Mutating a minibinder against glycine cleavage system protein H

The target was glycine cleavage system protein H from Mycoplasmatota, or possibly one domain of it.

Target sequence: MKKIIKYLIIEKMTDKDQYWLRMTPEMQDDIGTVGYIQFKNTDKTELKENDEIMALEASKAVLTLKMPLDAKVVEWNKAVITKPALVSSHKDEENWIMIISDINADVFSKLEDF

Starting binder sequence: SIQEELREIREELEEEIEEAEEELEELKEEFGEDADVEVEIYVYRGGNPYLVRIADFGVMLSKLN

Predicted starting complex, target first:
């Protein structure tokens, strides 16, 4: 259900062909508590691998994240805009970056299990 | 703030980071798209060490120690 791709977690939703995208706990710990975030390419509904998706400033690092694979964006996590620290939380219900769809099934099946 | 300091250093290194991103692509062409490779830049500013990591996830700049 949860897979690792490029230091991110991709998790398939139950009964939907949609997925959550979030940082791994290791990445969350490496950067620390996030104080500022800006989503990138929010005017696009389809993102390609290596498109910028998020810039953040945290207690230990500044980070620009890139899209780990081609996908359609279903929804960005609006709560993170007003409370950036959510993205560095270990609580899965609040830490997600975006919901995506239309990913290559063969690519997903070959990813390492989390 | 530390975040402002890191942002300023990131902006100063924009050209170096672009060159490192090209180097990462060359490494992936040589060793495979699935290779776990990254490019690192070590920088000193104001007597403090910083590290830029360029990898598949993107670009991270952090203060060492």
């Amino acid at each position: 259900m949860k897979k690792i791709i490029k230091y991110l977690i991709i998790e398939k939703m139950t009964d939907k062909d949609q997925y959550w995208l979030r940082m791994t706990p290791e990445m969350q710990d490496d950067i620390g508590t996030v104080g500022y975030i800006q989503f990138k390419n929010t005017d696009k509904t389809e993102l390609k691998e290596n498109d910028e998706i998020m810039a953040l400033e945290a207690s230990k690092a500044v980070l620009t994240l890139k899209m780990p694979l081609d996908a359609k964006v279903v929804e960005w996590n609006k709560a993170v805009i007003t409370k950036p620290a959510l993205v560095s939380s270990h609580k899965d219900e609040e830490n997600w970056i975006m919901i995506i769809s239309d990913i290559n099934a063969d690519v997903f099946s070959k990813l390492e299990d989390f | 703030s530390i975040q402002e300091e890191l942002r300023e250093i990131r902006e100063e290194l924009e050209e170096e980071i672009e060159e490192a991103e090209e180097e990462l692509e060359e490494l992936k062409e040589e060793f495979g798209e699935d290779a776990d490779v990254e490019v690192e830049i070590y920088v000193y500013r104001g007597g403090n060490p910083y590290l830029v990591r360029i990898a598949d996830f993107g670009v991270m700049l952090s203060k060492l120690n």

Binding was never measured, and all the structures and outcomes described here are computed predictions.

Round 1. The binder's Arg7 was mutated to Leu and Phe57 to Gly. Arg7, on helix 1, had formed a salt bridge with target Glu57, while Phe57, in a loop, lay against target Tyr7, Met27 and Leu63 and shared a backbone hydrogen bond with Lys66. The variant was predicted to bind much more weakly than the starting design, which remained the current lead. It could not be placed reliably on the target. Losing either the charge pair or the aromatic ring might account for this.

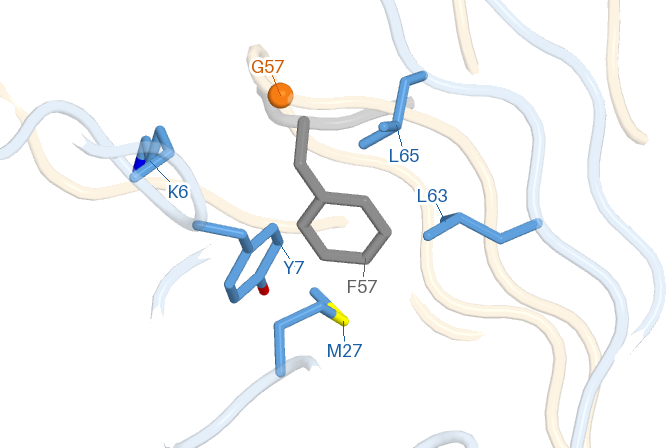
Phe57 to Gly near target Tyr7, Met27 and Leu63, with the old side chain in gray, the new residue in orange and target residues in blue. Each close-up shows one of several predicted models, with close polar atoms joined by dashes; the discussion ignores those that don't recur across predictions.

Round 2. Binder Arg7, the partner of target Glu57, was changed to Trp, and Asn48, on strand 2 without a steady target contact, to Arg. Tighter binding was predicted, and both mutations were carried forward. Trp7 lay against target Ala55, Glu57 and Val62 and hydrogen-bonded to Glu57, whereas Arg48 found no lasting partner. The indole ring probably helped by combining a broad nonpolar face with a hydrogen bond donor, although it was not tested alone.

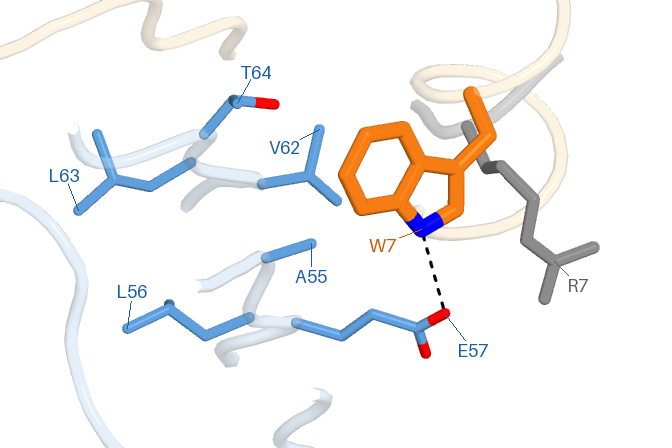
Arg7 to Trp, with target Ala55, Glu57 and Val62.

Round 3. The binder received Gly58 to His and Val59 to Tyr. Gly58, in the loop, had grazed target Thr64 and Lys66, and Val59, on strand 3, had paired its backbone with Thr64. This design was predicted to bind far more weakly than the current lead. No dependable complex emerged, perhaps because large rings are hard to accommodate where two backbones must lie close together.

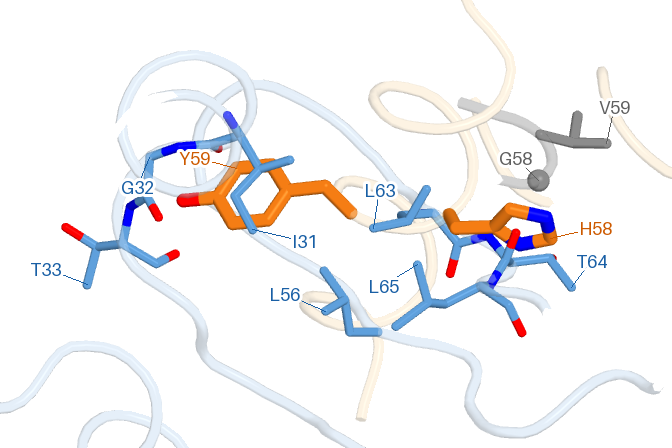
Gly58 to His and Val59 to Tyr, overlaid on the earlier pose near target Leu63, Thr64 and Leu65.

Round 4. Asp56 to Gln was combined with Met60 to Ile. The binder's loop residue Asp56 had rested against target Lys6, and Met60, on strand 3, against target Asp30, Ile31, Ala61 and Leu63. Predicted binding became much weaker, and the binder's placement was uncertain. Branched isoleucine may lack the reach of flexible methionine, and removing a negative charge beside a lysine could also have been costly.

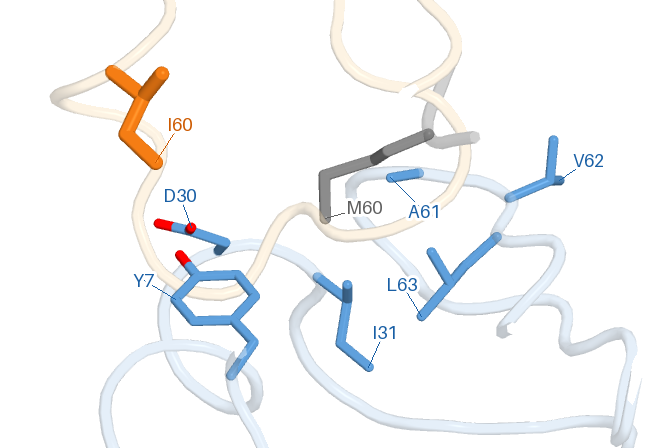
Met60 to Ile, overlaid on the earlier pose near target Asp30, Ile31 and Leu63.

Round 5. Binder Glu21, which formed a salt bridge from helix 1 to target Lys66, was mutated to Asn, and Asp56, beside target Lys6, to Glu. The pair was predicted to bind more weakly. Glu56 still met Lys6, but Asn21 only brushed Lys66. The lost salt bridge is the likelier cause, since asparagine is both shorter than glutamate and uncharged.

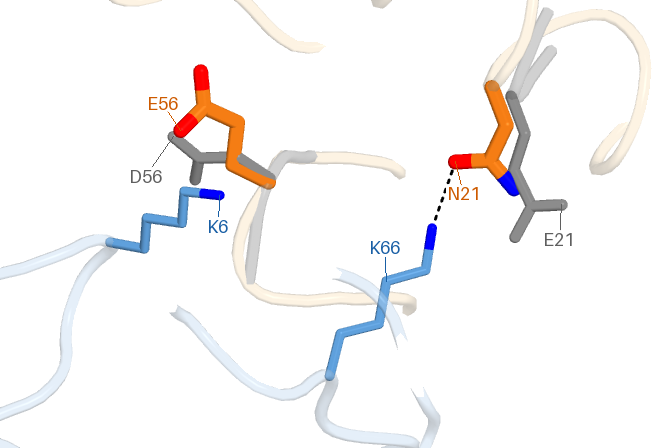
Glu21 to Asn and Asp56 to Glu, with target Lys6 and Lys66.

Round 6. On the binder's strand 3, Ser62 was changed to Phe and Lys63 to Arg. The serine had touched target Ala61, and the lysine had just reached target Lys60. Predicted to bind more tightly, this variant became the current lead. Both new residues kept the same partners, while binder Met60 lost contact with Ala61. Phenylalanine may cover the alanine's methyl group better than polar serine, but the contacts offer no clear explanation.

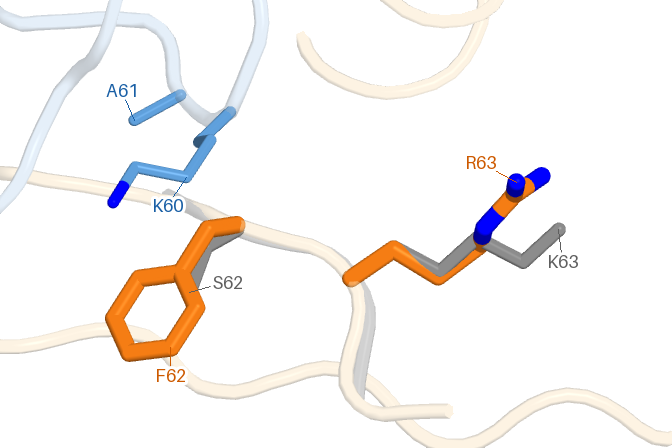
Ser62 to Phe and Lys63 to Arg, with target Lys60 and Ala61.

Round 7. The binder mutations were Leu61 to Val and Phe62 to Val. Leu61 had shared a backbone hydrogen bond with target Val62, and Phe62 had covered target Ala61. Predicted binding was about the same, so neither was kept. Binder Val61 preserved the bond and leaned against target Val62, while the valine at binder position 62 scarcely reached the target. A gain at one position may have offset a loss at the other.

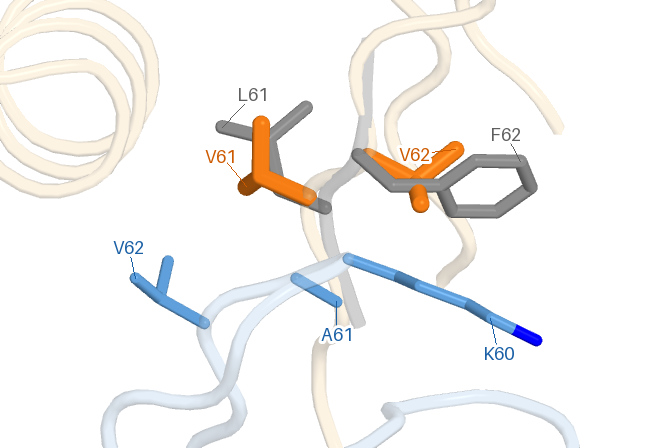
Leu61 to Val and Phe62 to Val, with target Lys60, Ala61 and Val62.

Round 8. Binder Asp56, next to target Lys6, was mutated to Gln, and Phe62, against target Ala61, to Lys. The prediction was for much weaker binding. Both contacts survived, and Lys62 even formed a salt bridge with target Asp30, but binder Trp7 lost target Ala55 and binder Met60 lost Asp30. An exposed charge pair may be poor compensation for lost packing. Gln56, shared with round 4, was also suspect.

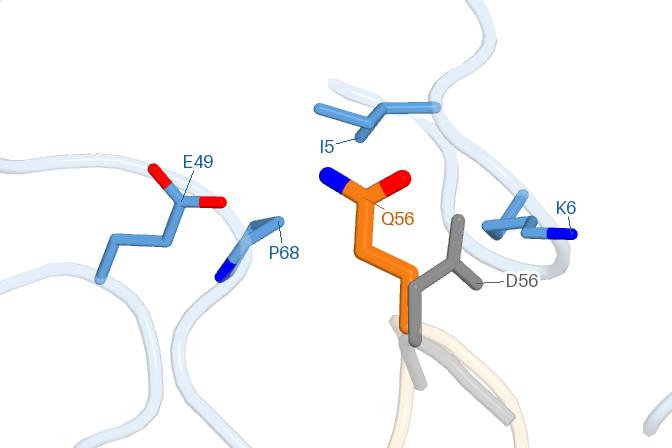
Asp56 to Gln, with target Ile5, Lys6, Glu49 and Pro68.

Round 9. Val59 to Ile and Phe62 to Trp enlarged two binder residues, the first backbone-bonded to target Thr64 and the second touching target Ala61. The resulting design was predicted to bind far more weakly. Both interactions persisted, so the contacts do not explain the drop, though one of these positions may tolerate extra bulk poorly.

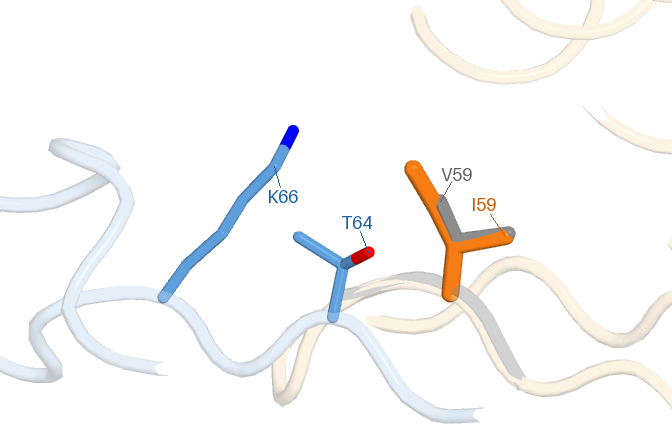
Val59 to Ile, with target Thr64 and Lys66.

Round 10. Binder Leu6, which reached from helix 1 to target Ala61 and Val62, was changed to Ile, and Gly58, lightly touching target Thr64 and Lys66, to Asn. Predicted binding weakened sharply, and no trustworthy arrangement of the two proteins was found. Together with round 3, this suggests that the loop may need glycine's small size or backbone freedom, although Gly58 was never changed alone.

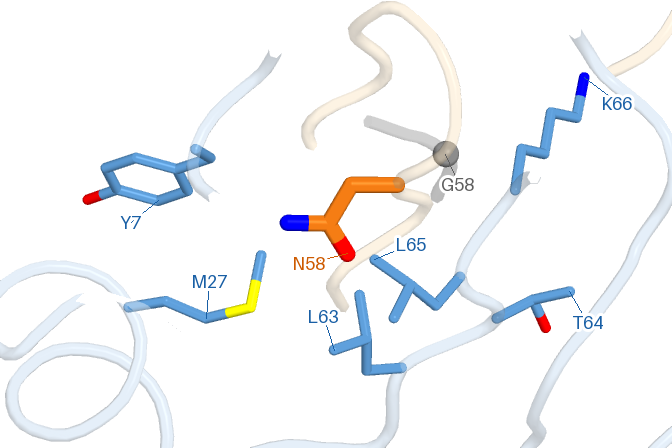
Gly58 to Asn, overlaid on the earlier pose near target Thr64, Leu65 and Lys66.

Round 11. Two binder arginines were mutated, Arg10 to Tyr and Arg53 to Ala. Arg10, on helix 1, had hydrogen-bonded to target Thr64, and Arg53, on strand 2, had formed a salt bridge with target Asp30. The variant was predicted to bind much more weakly. Neither replacement held a steady contact, and binder Met60 lost target Asp30 and Ile31. These polar links may have steadied the neighboring packing.

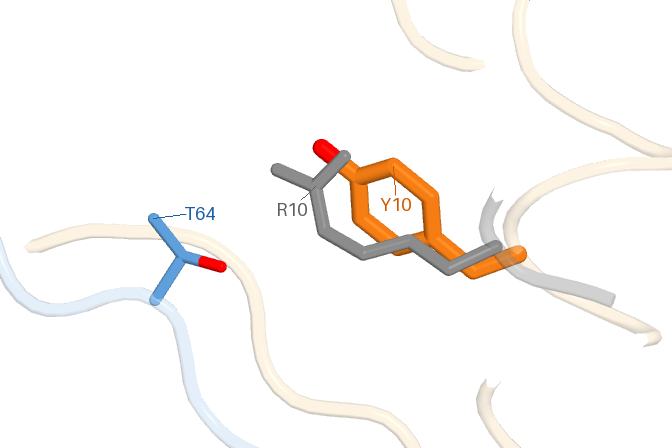
Arg10 to Tyr, with target Thr64.

Round 12. Binder Glu25, a helix residue grazing target Asn50, was changed to Ala, and Leu61, backbone-bonded to target Val62, to Tyr. Predicted binding hardly changed, and the current lead stood. Tyr61 kept the bond and added side-chain contact with Val62, while binder Arg10 lost its hydrogen bond to target Thor64. Position 61 may accept varied side chains because its hydrogen bond belongs to the backbone.

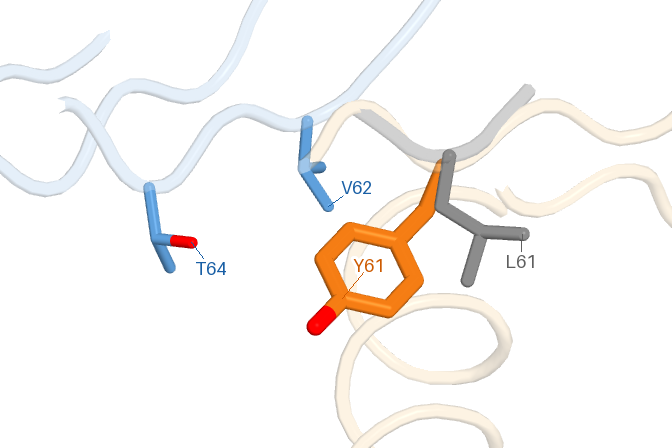
Leu61 to Tyr, with target Val62 and Thr64.

Round 13. Trp7 to Phe was paired with Phe57 to Leu. The binder's tryptophan had covered target Ala55, Glu57 and Val62, and its phenylalanine target Tyr7, Met27 and Leu63. Far weaker binding was predicted, with no well-defined position for the binder. Hydrophobicity alone was apparently insufficient at one or both sites: each replacement is smaller, and phenylalanine cannot donate tryptophan's hydrogen bond to target Glu57.

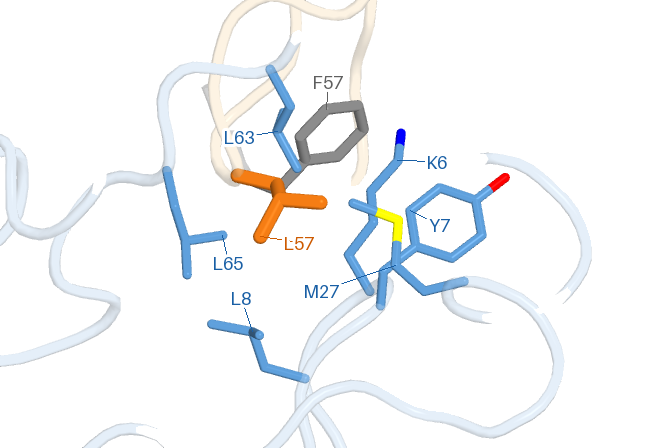
Phe57 to Leu, with target Tyr7, Met27 and Leu63.

Round 14. The binder's Gln3 was mutated to Asn and Phe57 to Gln. From helix 1, Gln3 had touched target Glu57 and Val62 and hydrogen-bonded to the Ala58 backbone; Phe57 had occupied the target's Tyr7, Met27 and Leu63 patch. This design was predicted to bind much more weakly. Asn3 bonded to Glu57 instead, Gln57 kept its backbone bond but lost Leu63, and binder Arg53 lost its salt bridge. A polar amide probably suits that largely nonpolar patch poorly, though shortening residue 3 may have contributed.

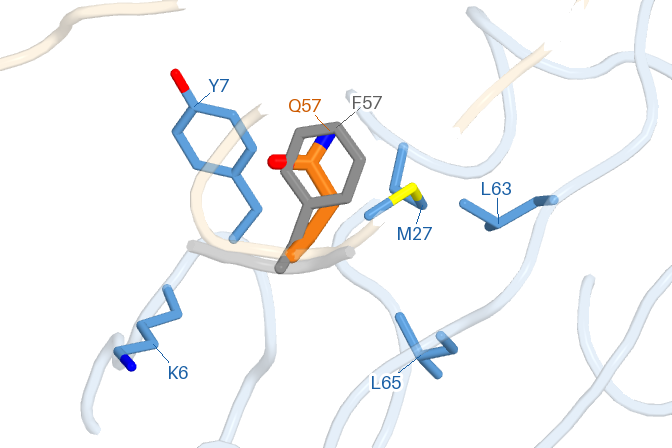
Phe57 to Gln, with target Tyr7, Met27 and Leu63.

Round 15. Binder Glu40, on strand 1 with no stable target contact, was changed to Leu, and Leu61, backbone-paired with target Val62, to Val. The variant was predicted to bind more tightly and became the current lead. Val61 retained the pairing and added packing against Val62, while Leu40 stayed unengaged. Valine's preference for strands may have helped, but the same contact appeared without a net gain in round 7, so Leu40 could have mattered through the binder's own fold.

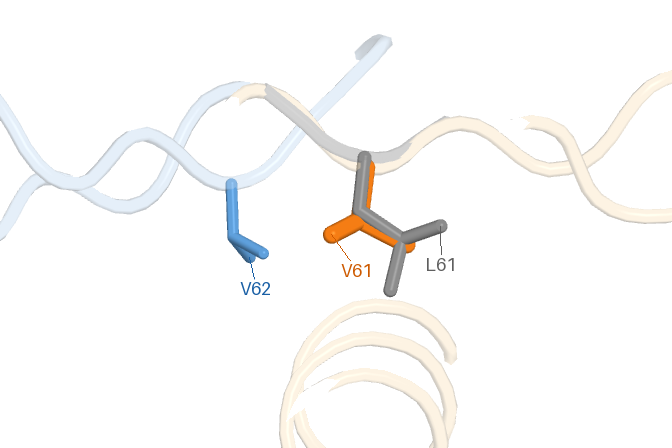
Leu61 to Val, with target Val62.

Round 16. Arg10 to Val and Val59 to Ser altered binder residues that both hydrogen-bonded to target Thr64, Val59 through its backbone. Binding was predicted to be far weaker, and the complex could not be modelled with confidence. Valine's side chain cannot replace arginine's hydrogen bond, and serine favors strands less than valine does, so either mutation could have loosened this region.

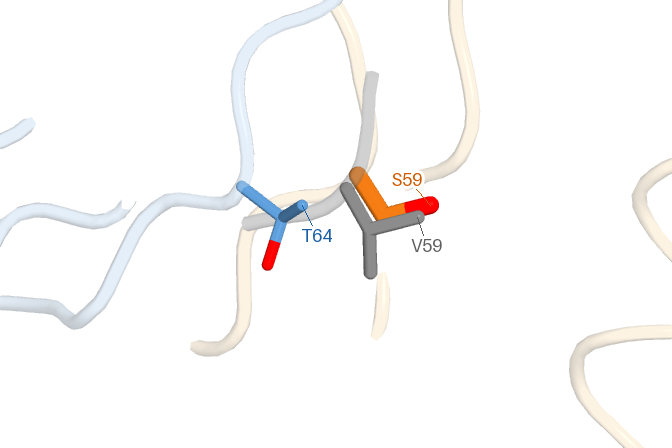
Val59 to Ser, overlaid on the earlier pose near target Thr64.

Round 17. Binder Leu6, against target Ala61 and Val62, was mutated to Phe, and Arg10, bonded to target Thr64, to Gln. The design was predicted to bind about as tightly as the current lead and was not adopted. Phe6 kept leucine's contacts and also reached target Lys60, while Gln10 preserved the hydrogen bond. Compared with rounds 11 and 16, this suggests that a long, flexible hydrogen-bonding side chain matters more at position 10 than charge.

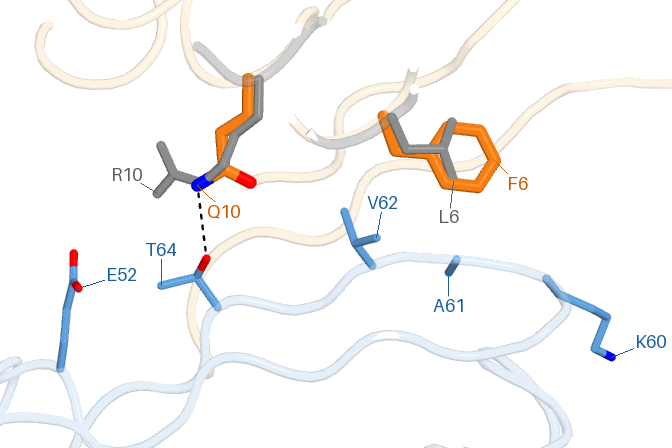
Leu6 to Phe and Arg10 to Gln, with target Lys60, Ala61, Val62 and Thr64.

Round 18. The binder received Trp7 to Lys and Asp56 to Tyr. Trp7 had spanned target Ala55, Glu57 and Val62, and Asp56 had met target Lys6. Much weaker binding was predicted. Lys7 formed a salt bridge with Glu57 but missed Ala55, Tyr56 left Lys6, and binder Phe57 lost target Leu63. As in round 8, new charge pairs apparently failed to make up for lost packing or the missing aspartate.

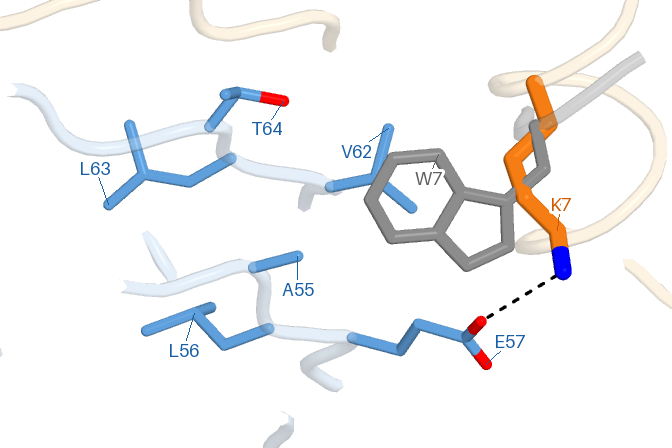
Trp7 to Lys, with target Ala55, Glu57 and Val62.

The best design came from round 15 and was predicted to bind far more tightly than the start, with a confidently modelled interface. It carried Arg7 to Trp, Glu40 to Leu, Asn48 to Arg, Leu61 to Val, Ser62 to Phe and Lys63 to Arg.

Final binder sequence: SIQEELWEIREELEEEIEEAEEELEELKEEFGEDADVEVLIYVYRGGRPYLVRIADFGVMVFRLN

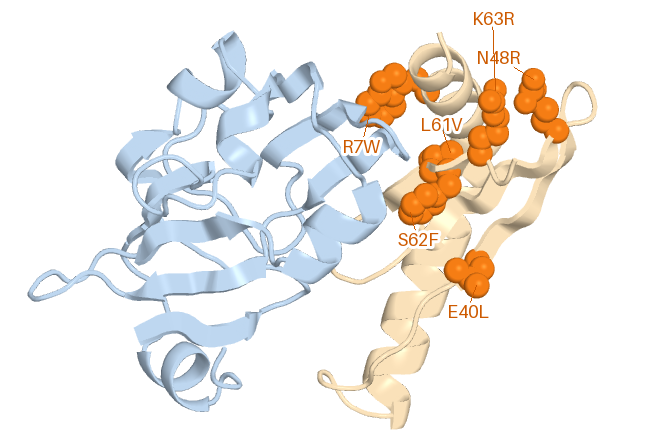
The final complex, with the target in pale blue, the binder in pale orange and side chains that differ from the start as orange spheres.

The predictions favor a binder whose backbone at positions 57, 59 and 61 pairs with target Lys66, Thr64 and Val62. Along this stretch they favor Phe57 and flexible Met60 against the nonpolar surface around target Met27 and Leu63, with Gly58 and Val59 between them. Binder position 61 accepts several hydrophobic residues, and the best combination placed valine there and phenylalanine at 62, over target Ala61.

On the binder's helix, they favor Trp7 across target Ala55, Glu57 and Val62, supported by Gln3, leucine or phenylalanine at 6, and arginine or glutamine at 10 to reach target Thor64. At the edges they favor complementary charges: binder Glu21, Arg53 and Asp56 beside target Lys66, Asp30 and Lys6, respectively.

Because the mutations came in pairs, each preference is an inference. With that caution, the predictions argue against shrinking the binder's aromatic residues at 7 and 57, replacing Asp56, Gly58 or Val59, and giving up nonpolar packing for an extra salt bridge.